Client: The target is the anaerobic ribonucleoside-triphosphate reductase-activating protein from Bacillota: MKYAMIKPNDIVDGIGICVSFWVQGCCHYCDGCHNKETWDRDGGIDLPPSYIEDIIQLLQKNGVKRNLSILGGEPLTEYNVPIVYMLVKMVKKALSDTKIFLWTGFTFEKLLHSKNSYIVSLIQSLDVLIDGKFELENRDITLWLRGSPNQRVIDVQASLKSGETCLLDREIY
The starting design is a 63-residue minibinder: RFSYENLSPKAREVLEKFAKYLLERQGLDLDSESTQEFKEDFFEEFFEYYGEDDLLEQYEKFR

The two are predicted to dock like this:
Amino acid sequence: MKYAMIKPNDIVDGIGICVSFWVQGCCHYCDGCHNKETWDRDGGIDLPPSYIEDIIQLLQKNGVKRNLSILGGEPLTEYNVPIVYMLVKMVKKALSDTKIFLWTGFTFEKLLHSKNSYIVSLIQSLDVLIDGKFELENRDITLWLRGSPNQRVIDVQASLKSGETCLLDREIY
Amino acid sequence: RFSYENLSPKAREVLEKFAKYLLERQGLDLDSESTQEFKEDFFEEFFEYYGEDDLLEQYEKFR
């Protein structure tokens, strides 16, 4: 199993101070992708067996409370789902106050109806999902948490409660 | 290689304000050994991926 990198104090990719976990491997191959180095499944670094414990320690290091961002290549590829699922579940169990953010090229509605129950359970555990493929022709560097306007910033828990897709408003969060 | 002393005076000022802002939002003691270690790590890690212009941009977006 491979991963691309871990940033312990990421203030760019997420909300607040985050540990950002960058997975390796992608199936979307978007034109103008900012993370092309993460496309090759065989690229990156060997994932240590202790990665969950390591990330839990980073989330609390120095008494600084951090959130968790999951991005990189595609976190929800067949081979990344087991890694990401276990991380999300164990972090929520150990640190119930930690917010978890995830970027995916898939869509929220399709993921909720996935036949893979691990994907459904994983999505239902998130606080914010940024869904949709990056579109180079519509690139806008001013957008909050996304690269093109077709992508959405979804309040997952509000969406699950209401039964309709609820977008997260930057000014409320 | 990161070197605090090689930063412009403006970049050093912004870097300190940024760290102070991040720690104060959580009610943390700015002068503790733990928060000083955080500042050193954050400063080094930021410049591993970004430059001085990126620092100024991120601070304006964050505050």
């Amino acid at each position: 199993m491979k991963y691309a990198m871990i940033k312990p104090n990421d203030i760019v990719d997420g909300i607040g101070i985050c540990v950002s976990f960058w997975v390796q491997g992608c199936c979307h191959y978007c034109d103008g992708c900012h993370n092309k180095e993460t496309w090759d499944r065989d690229g990156g670094i060997d994932l240590p067996p202790s990665y969950i414990e390591d990330i839990i320690q980073l989330l609390q290091k120095n008494g600084v409370k951090r959130n968790l961002s999951i991005l990189g290549g595609e976190p929800l590829t067949e081979y990344n789902v087991p890694i990401v699922y276990m991380l999300v579940k164990m972090v929520k169990k150990a640190l119930s106050d930690t917010k978890i953010f995830l970027w995916t090229g898939f869509t929220f509605e399709k993921l909720l109806h996935s036949k893979n129950s691990y994907i459904v359970s994983l999505i239902q555990s998130l606080d914010v999902l940024i869904d949709g493929k990056f579109e180079l022709e519509n690139r806008d560097i001013t957008l909050w948490l996304r690269g093109s306007p077709n992508q959405r910033v979804i309040d997952v828990q509000a969406s699950l409660k209401s039964g309709e897709t609820c977008l997260l408003d930057r000014e409320i969060y | 290689r990161f070197s605090y002393e090689n930063l412009s005076p403006k970049a050093r000022e912004v870097l300190e304000k940024f760290a102070k802002y991040l720690l104060e939002r959580q009610g943390l003691d700015l002068d503790s050994e733990s928060t000083q270690e955080f500042k050193e790590d954050f400063f080094e890690e930021f410049f591993e991926y970004y430059g001085e212009d990126d620092l100024l941009e991120q601070y304006e977006k964050f505050r």
Where do they meet?

Consultant: Mostly on the target's loops. One stretch runs from K7, on a strand, through P8, N9, I11 and V12 to G16 and I17. Another runs from K61 to R66, and I141 and the helical R170 also border the site. The binder faces them with three helices, setting hydrophobic side chains around target I11 and V64 and polar ones against target N9, K61, N62 and K65. Every structure and verdict on binding here is computed, not measured.

Client: What does Q26R/Y49P/F62N do to the starting design?

Consultant: It gives a much poorer predicted binder, with no reliable pose. Binder Q26, in helix 1, originally hydrogen-bonds to the backbone of target K65, while Y49 rests on target M5 and K7, and F62 on target G16. Proline may disturb helix 2, and asparagine offers less surface than a ring, but the causes can't be separated. The start remains the working design.

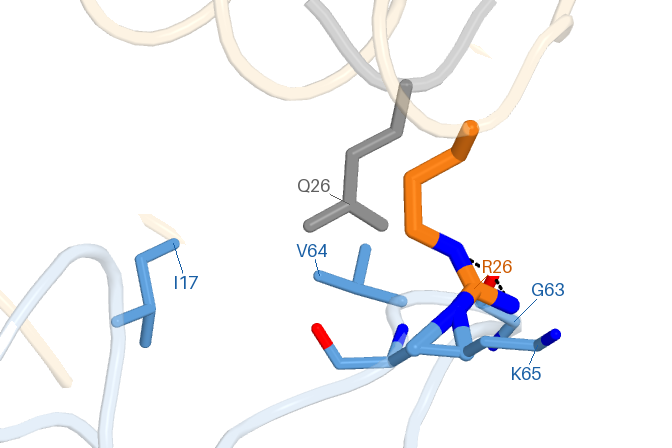
Q26R is shown near target I17, V64 and K65, with the old side chain gray, the new one orange and target residues blue. Each close-up shows one of several predicted models, with close polar atoms joined by dashes; a bond that most other predictions lack is treated as absent in the text.

Client: And F42I/E45K, both in helix 2?

Consultant: That is computed to be highly unfavorable, and the binder can't be placed with confidence. The original F42 lies against target I11, and E45 touches target P8 and hydrogen-bonds to N9. Isoleucine has a shorter reach, and lysine can't accept a hydrogen bond as glutamate does. Either could matter.

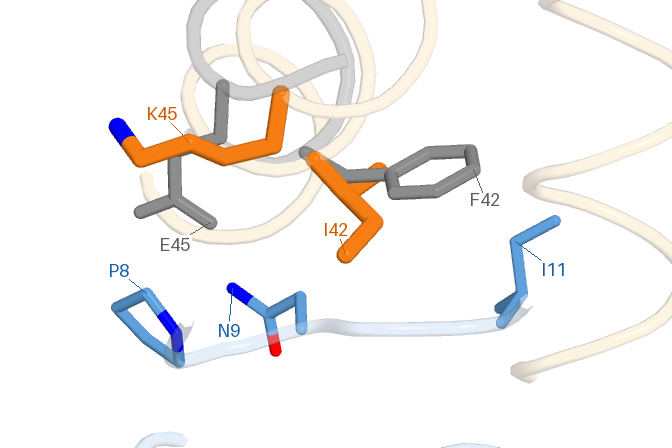
F42I and E45K are laid onto the earlier pose beside target P8, N9 and I11.

Client: What about L28F/F38Y/E45R?

Consultant: It is predicted to be strongly deleterious, again without a dependable pose. The binder's loop residue L28 meets target V64, and F38, in helix 2, sits against target N9, N62 and V64. Larger replacements might crowd that patch, while arginine reverses the charge facing target N9.

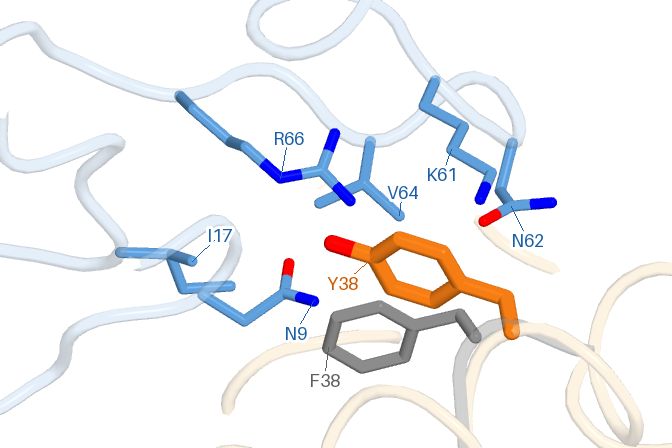
F38Y is laid onto the earlier pose near target N9, N62 and V64.

Client: How does Q26L/D41N fare?

Consultant: It is expected to be a far weaker binder, and its placement is uncertain. Leucine can't make Q26's side-chain hydrogen bond to target K65, and asparagine lacks the charge for D41's salt bridge with target K61. Removing both plausibly loosens the hold on that loop.

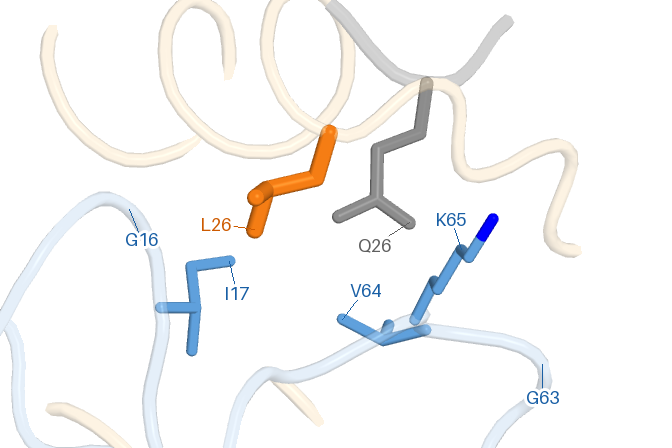
Q26L is laid onto the earlier pose near target G63, V64 and K65.

Client: What happens with S34A/Y49R?

Consultant: The pair is predicted to be neutral, so the working design stays. Alanine keeps position 34's hydrogen bond to target N62, since it comes from the binder's backbone. R49 trades tyrosine's contacts for salt bridges with target D10 and D13 and packing on V12, but lies near the positive target K7. Binder E45 engages target N9 more fully, while binder Q58 loses target I11 and V12. Gains and losses may cancel.

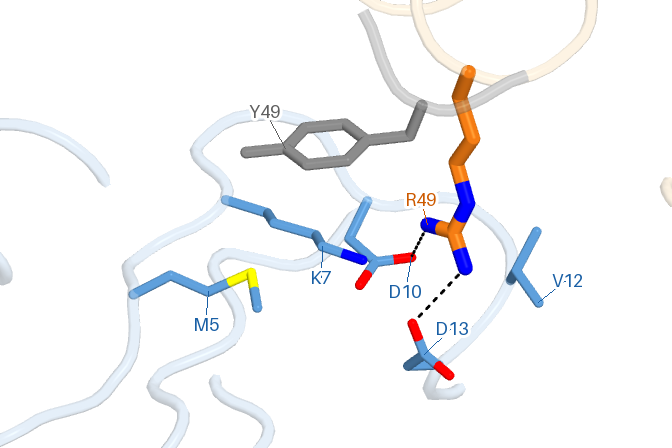
Y49R is shown with target M5, K7, D10, V12 and D13.

Client: And L28K/F62Y?

Consultant: Predicted binding is essentially unchanged, and neither mutation is kept. K28 gives up packing on target V64 for a hydrogen bond to the backbone of target G63. Y62 hydrogen-bonds to the backbone at target I11 and G16 and rests on I11, while binder S34 loses its bond to target N62. New hydrogen bonds may merely replace those made with water.

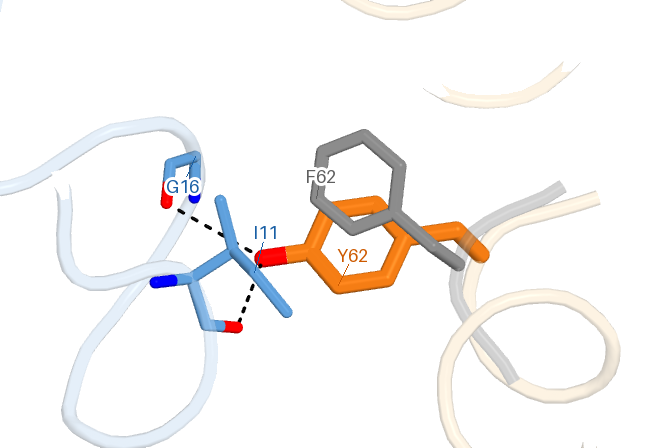
F62Y is shown with target I11 and G16.

Client: How about Q26Y/F42L?

Consultant: That variant is a far poorer predicted binder, with no trustworthy pose. Tyrosine probably can't reproduce glutamine's fit against target K65, and leucine may cover target I11 less well than phenylalanine. The blame can't be divided between them.

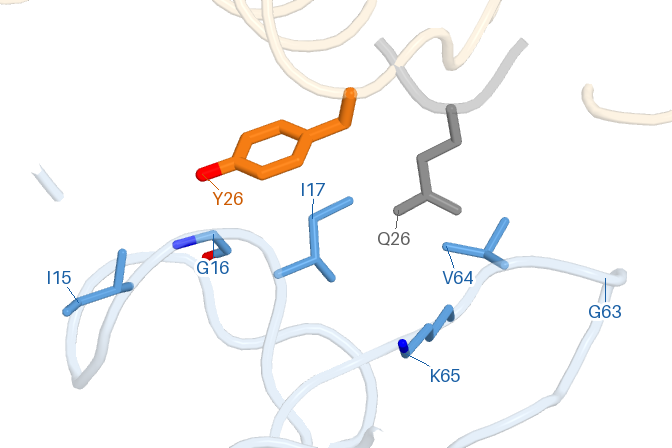
Q26Y is laid onto the earlier pose near target I17, V64 and K65.

Client: What comes of V14I/F47V/Y49R?

Consultant: It is computed to be favorable and becomes the working design. R49 again forms salt bridges with target D10 and D13, and now lies against target K7 despite their like charges. Binder Q58 again loses target I11 and V12. Positions 14 and 47 have no lasting target contact before or after, though they might adjust how the helices sit together. Y49R also appears in a neutral variant, so I can't credit it alone.

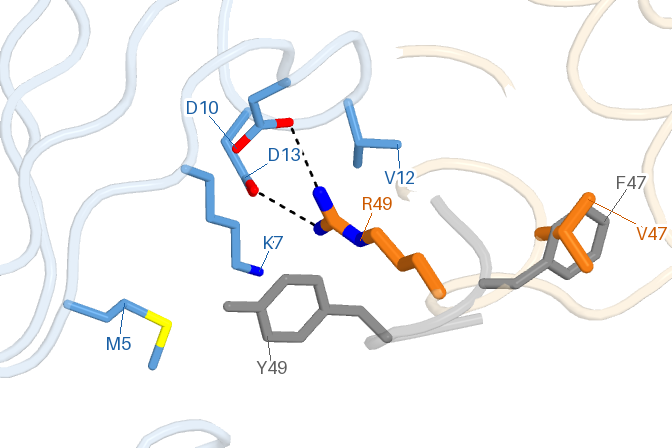
Y49R and F47V are shown with target K7, D10, V12 and D13.

Client: With those in place, what does F46Q/E60R do?

Consultant: It is expected to be a stronger binder, and both mutations carry forward. Like the phenylalanine, Q46 packs against target I11, but its amide adds a hydrogen bond to the backbone of target N9. That seems to suit a spot where exposed backbone adjoins a hydrophobic side chain. Binder Y50 gains target I11 and Q58 regains V12, although R49's salt bridges disappear. Position 60 stays off the interface, and its share is unknown.

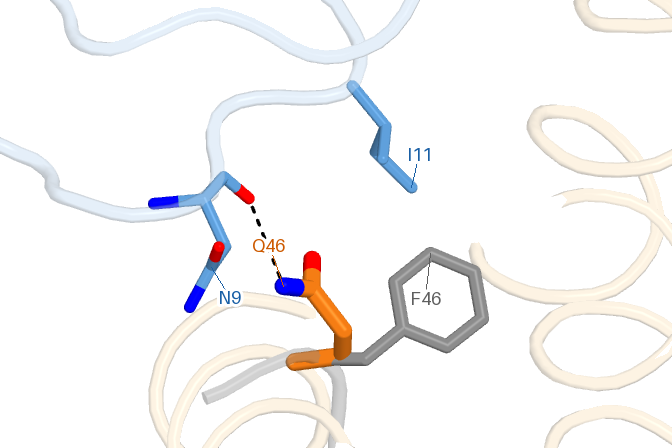
F46Q is shown with target N9 and I11.

Client: What about N6E/R49Y?

Consultant: This is predicted to be deleterious, so R49 stays. The restored tyrosine leans on target K7 just as arginine does, and binder Y50 loses target I11. Position 6 makes no steady contact either way. Both mutations make the binder more negative, which might matter near target D10 and D13, but the contacts explain little.

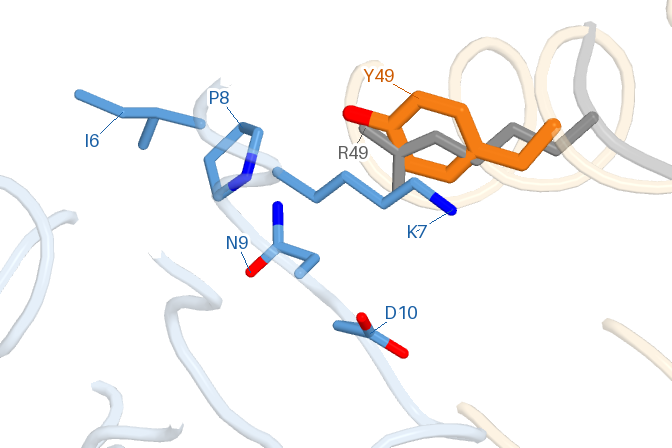
R49Y is shown beside target K7, P8, N9 and D10.

Client: And S34Q/R49H?

Consultant: It is computed to be very unfavorable. H49 still meets target K7, but Q34 only grazes target N62 and G63, without serine's backbone hydrogen bond. Binder E37 also loses its hydrogen bond to target N62, and Y50 its contact with target I11. I suspect position 34 has little room for a long side chain, though histidine may contribute.

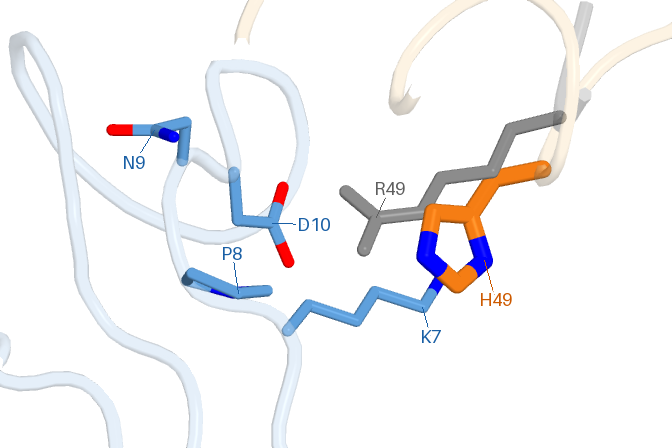
R49H is shown beside target K7, P8, N9 and D10.

Client: How does F38T/R49K compare?

Consultant: It is a much poorer predicted binder, lacking a credible pose. In the working design, F38 spans target I17, N62 and V64, linking both stretches of the site. A small, polar threonine is unlikely to fill that space. Lysine keeps the charge at 49 and looks milder, but isn't tested alone.

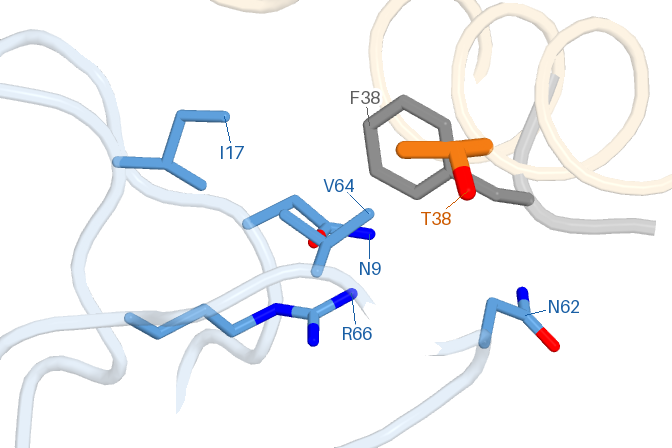
F38T is laid out near target I17, N62 and V64.

Client: What about F18I/Q26T in helix 1?

Consultant: Expect a far weaker binder, in a shifted pose. I18 still reaches target I11, but T26 leaves target K65 and only brushes G16 and I17. Binder S34 and E37 lose their hydrogen bonds to target N62, and D41 its salt bridge to target K61. New bonds from binder Y21 and R25 to the backbone at target G16 and Y173 apparently don't compensate.

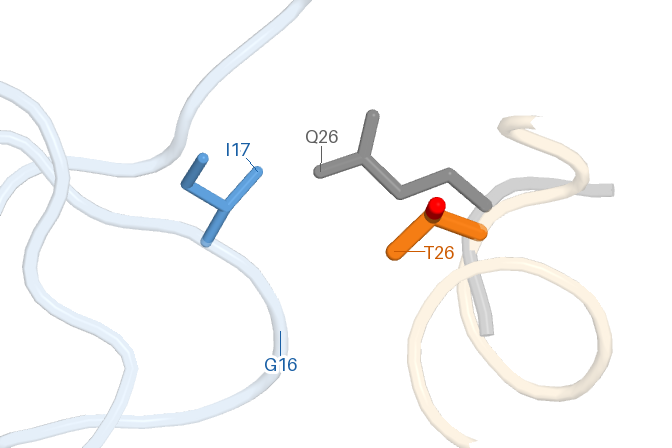
Q26T is shown near target G16 and I17, with the old binder laid onto the new pose.

Client: And F38I/R49K/K61Y?

Consultant: The combination is predicted to be severely deleterious, and no pose is convincing. Isoleucine is hydrophobic but may lack the ring's reach from target I17 to V64. The binder's own K61, in helix 3, hydrogen-bonds through its backbone to target R170 in the working design. Tyrosine's effect there, like lysine's at 49, can't be singled out.

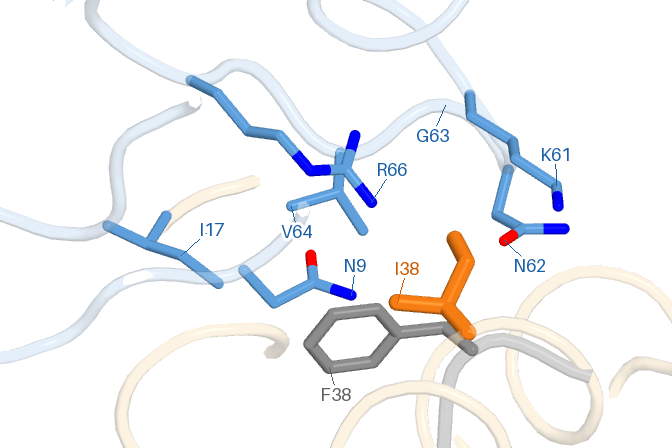
F38I is laid onto the earlier pose near target I17, N62 and V64.

Client: What does S34A/K61E do?

Consultant: It is computed to be markedly unfavorable. A34 keeps its contacts with target N62, but binder E61 loses the bond to target R170. Binder R49 moves from target K7 to D10 and V12, while Y50 loses target I11 and Q58 loses V12. Since S34A appears earlier in a neutral variant, K61E is the likelier cause, though why it would break a backbone bond is unclear.

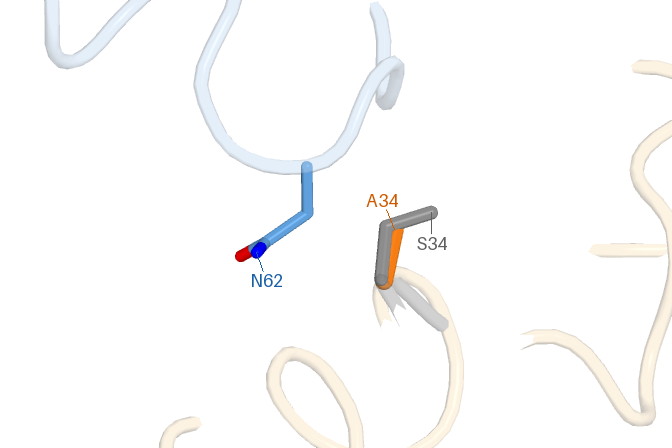
S34A is shown beside target N62.

Client: How about Q26W/K61W?

Consultant: That gives a much poorer predicted binder whose position is unresolved. Bulky tryptophans replace the glutamine bonded to target K65 and the lysine beside target R170. Crowding at either place is possible.

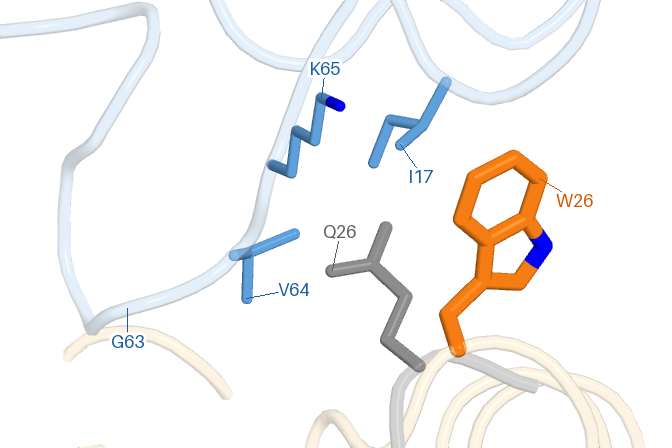
Q26W is laid onto the earlier pose near target I17, V64 and K65.

Client: And F38L/D41T/F42V?

Consultant: It is expected to be a far weaker binder, with no secure pose. Helix 2 gives up the rings covering target I11, I17 and V64, along with the charge that pairs with target K61. Smaller hydrophobic side chains probably leave gaps, but the charge loss could matter as much.

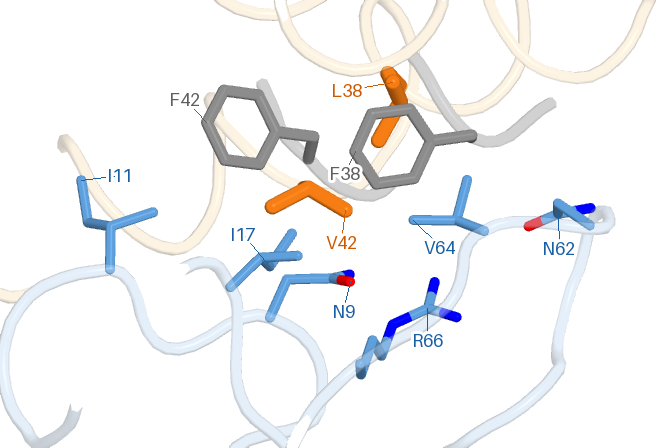
F38L and F42V are laid onto the earlier pose near target I11, I17, N62 and V64.

Client: What happens with L22I/Q58I?

Consultant: The pair is predicted to be beneficial and joins the working design. I22 keeps leucine's contact with target I17. In helix 3, Q58 touches only target V12, whereas I58 covers both I11 and V12, although binder Y50 loses I11. A nonpolar side chain against nonpolar neighbors is a plausible source of the gain, but L22I may share in it.

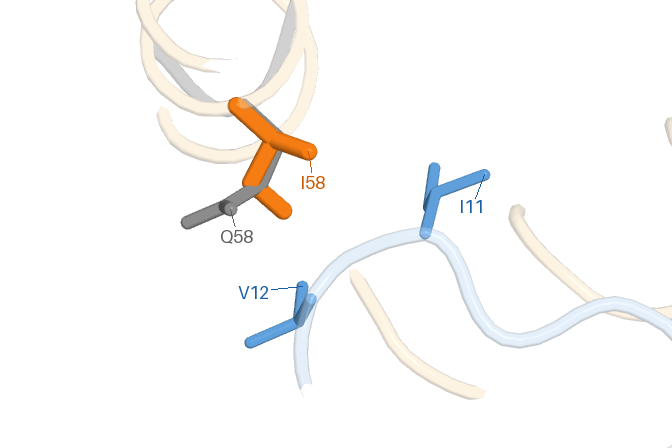
Q58I is shown with target I11 and V12.

Client: And S34A/D54Q?

Consultant: It is predicted to be neutral and isn't kept. Alanine again preserves the backbone hydrogen bond and packing at target N62, suggesting that serine's hydroxyl is dispensable. Position 54, in helix 3, has no persistent target contact as either residue.

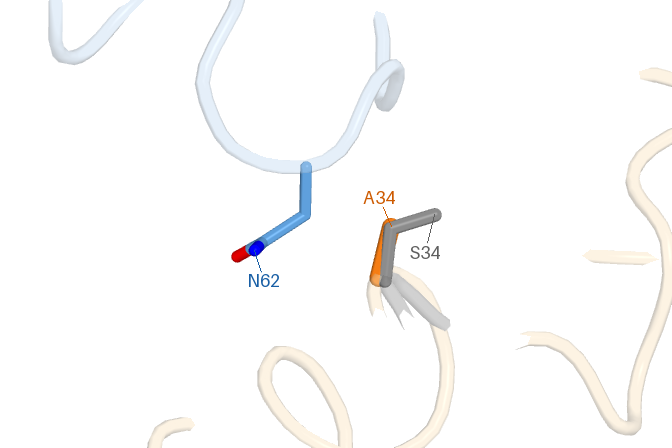
S34A is shown beside target N62.

Client: Which design comes out best overall?

Consultant: The one carrying V14I/L22I/F46Q/F47V/Y49R/Q58I/E60R. It is a far better predicted binder than the start, with a confidently modelled interface: RFSYENLSPKAREILEKFAKYILERQGLDLDSESTQEFKEDFFEEQVERYGEDDLLEIYRKFR

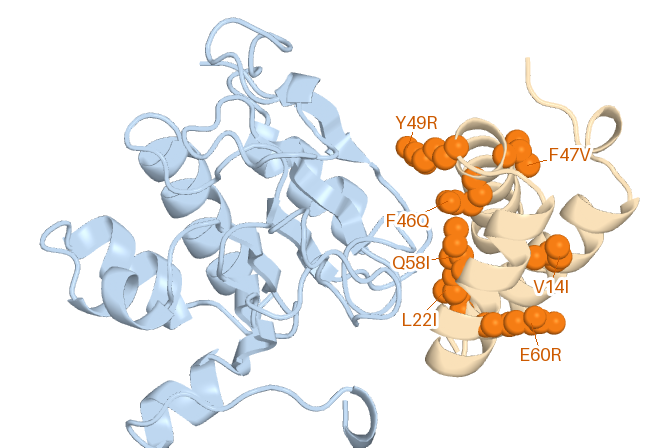
The whole final complex is shown with the target pale blue, the binder pale orange and the side chains that differ from the start as orange spheres.

Client: So what does this target want from a binder?

Consultant: The predictions favor a hydrophobic cover over target I11, V12, I17 and V64, supplied by binder F18, I22, L28, F38, F42, Y50, I58 and F62. Around it they favor well-placed polar groups: binder Q26 to the backbone of target K65, E37 to target N62, D41 to target K61, and E45 and Q46 to target N9. Position 34 seems to need a small residue, serine or alanine, whose backbone can reach target N62. Arginine is the best-supported choice at 49, though its salt bridges come and go, and lysine is best retained at binder 61, beside target R170.

They disfavor replacing Q26 or the phenylalanines at 38 and 42, removing the negative charge at 41, putting a positive one at 45, lengthening 34, or putting proline in helix 2. Every variant changes several positions at once, so these are inferences about predicted binding, firmest where different combinations agree.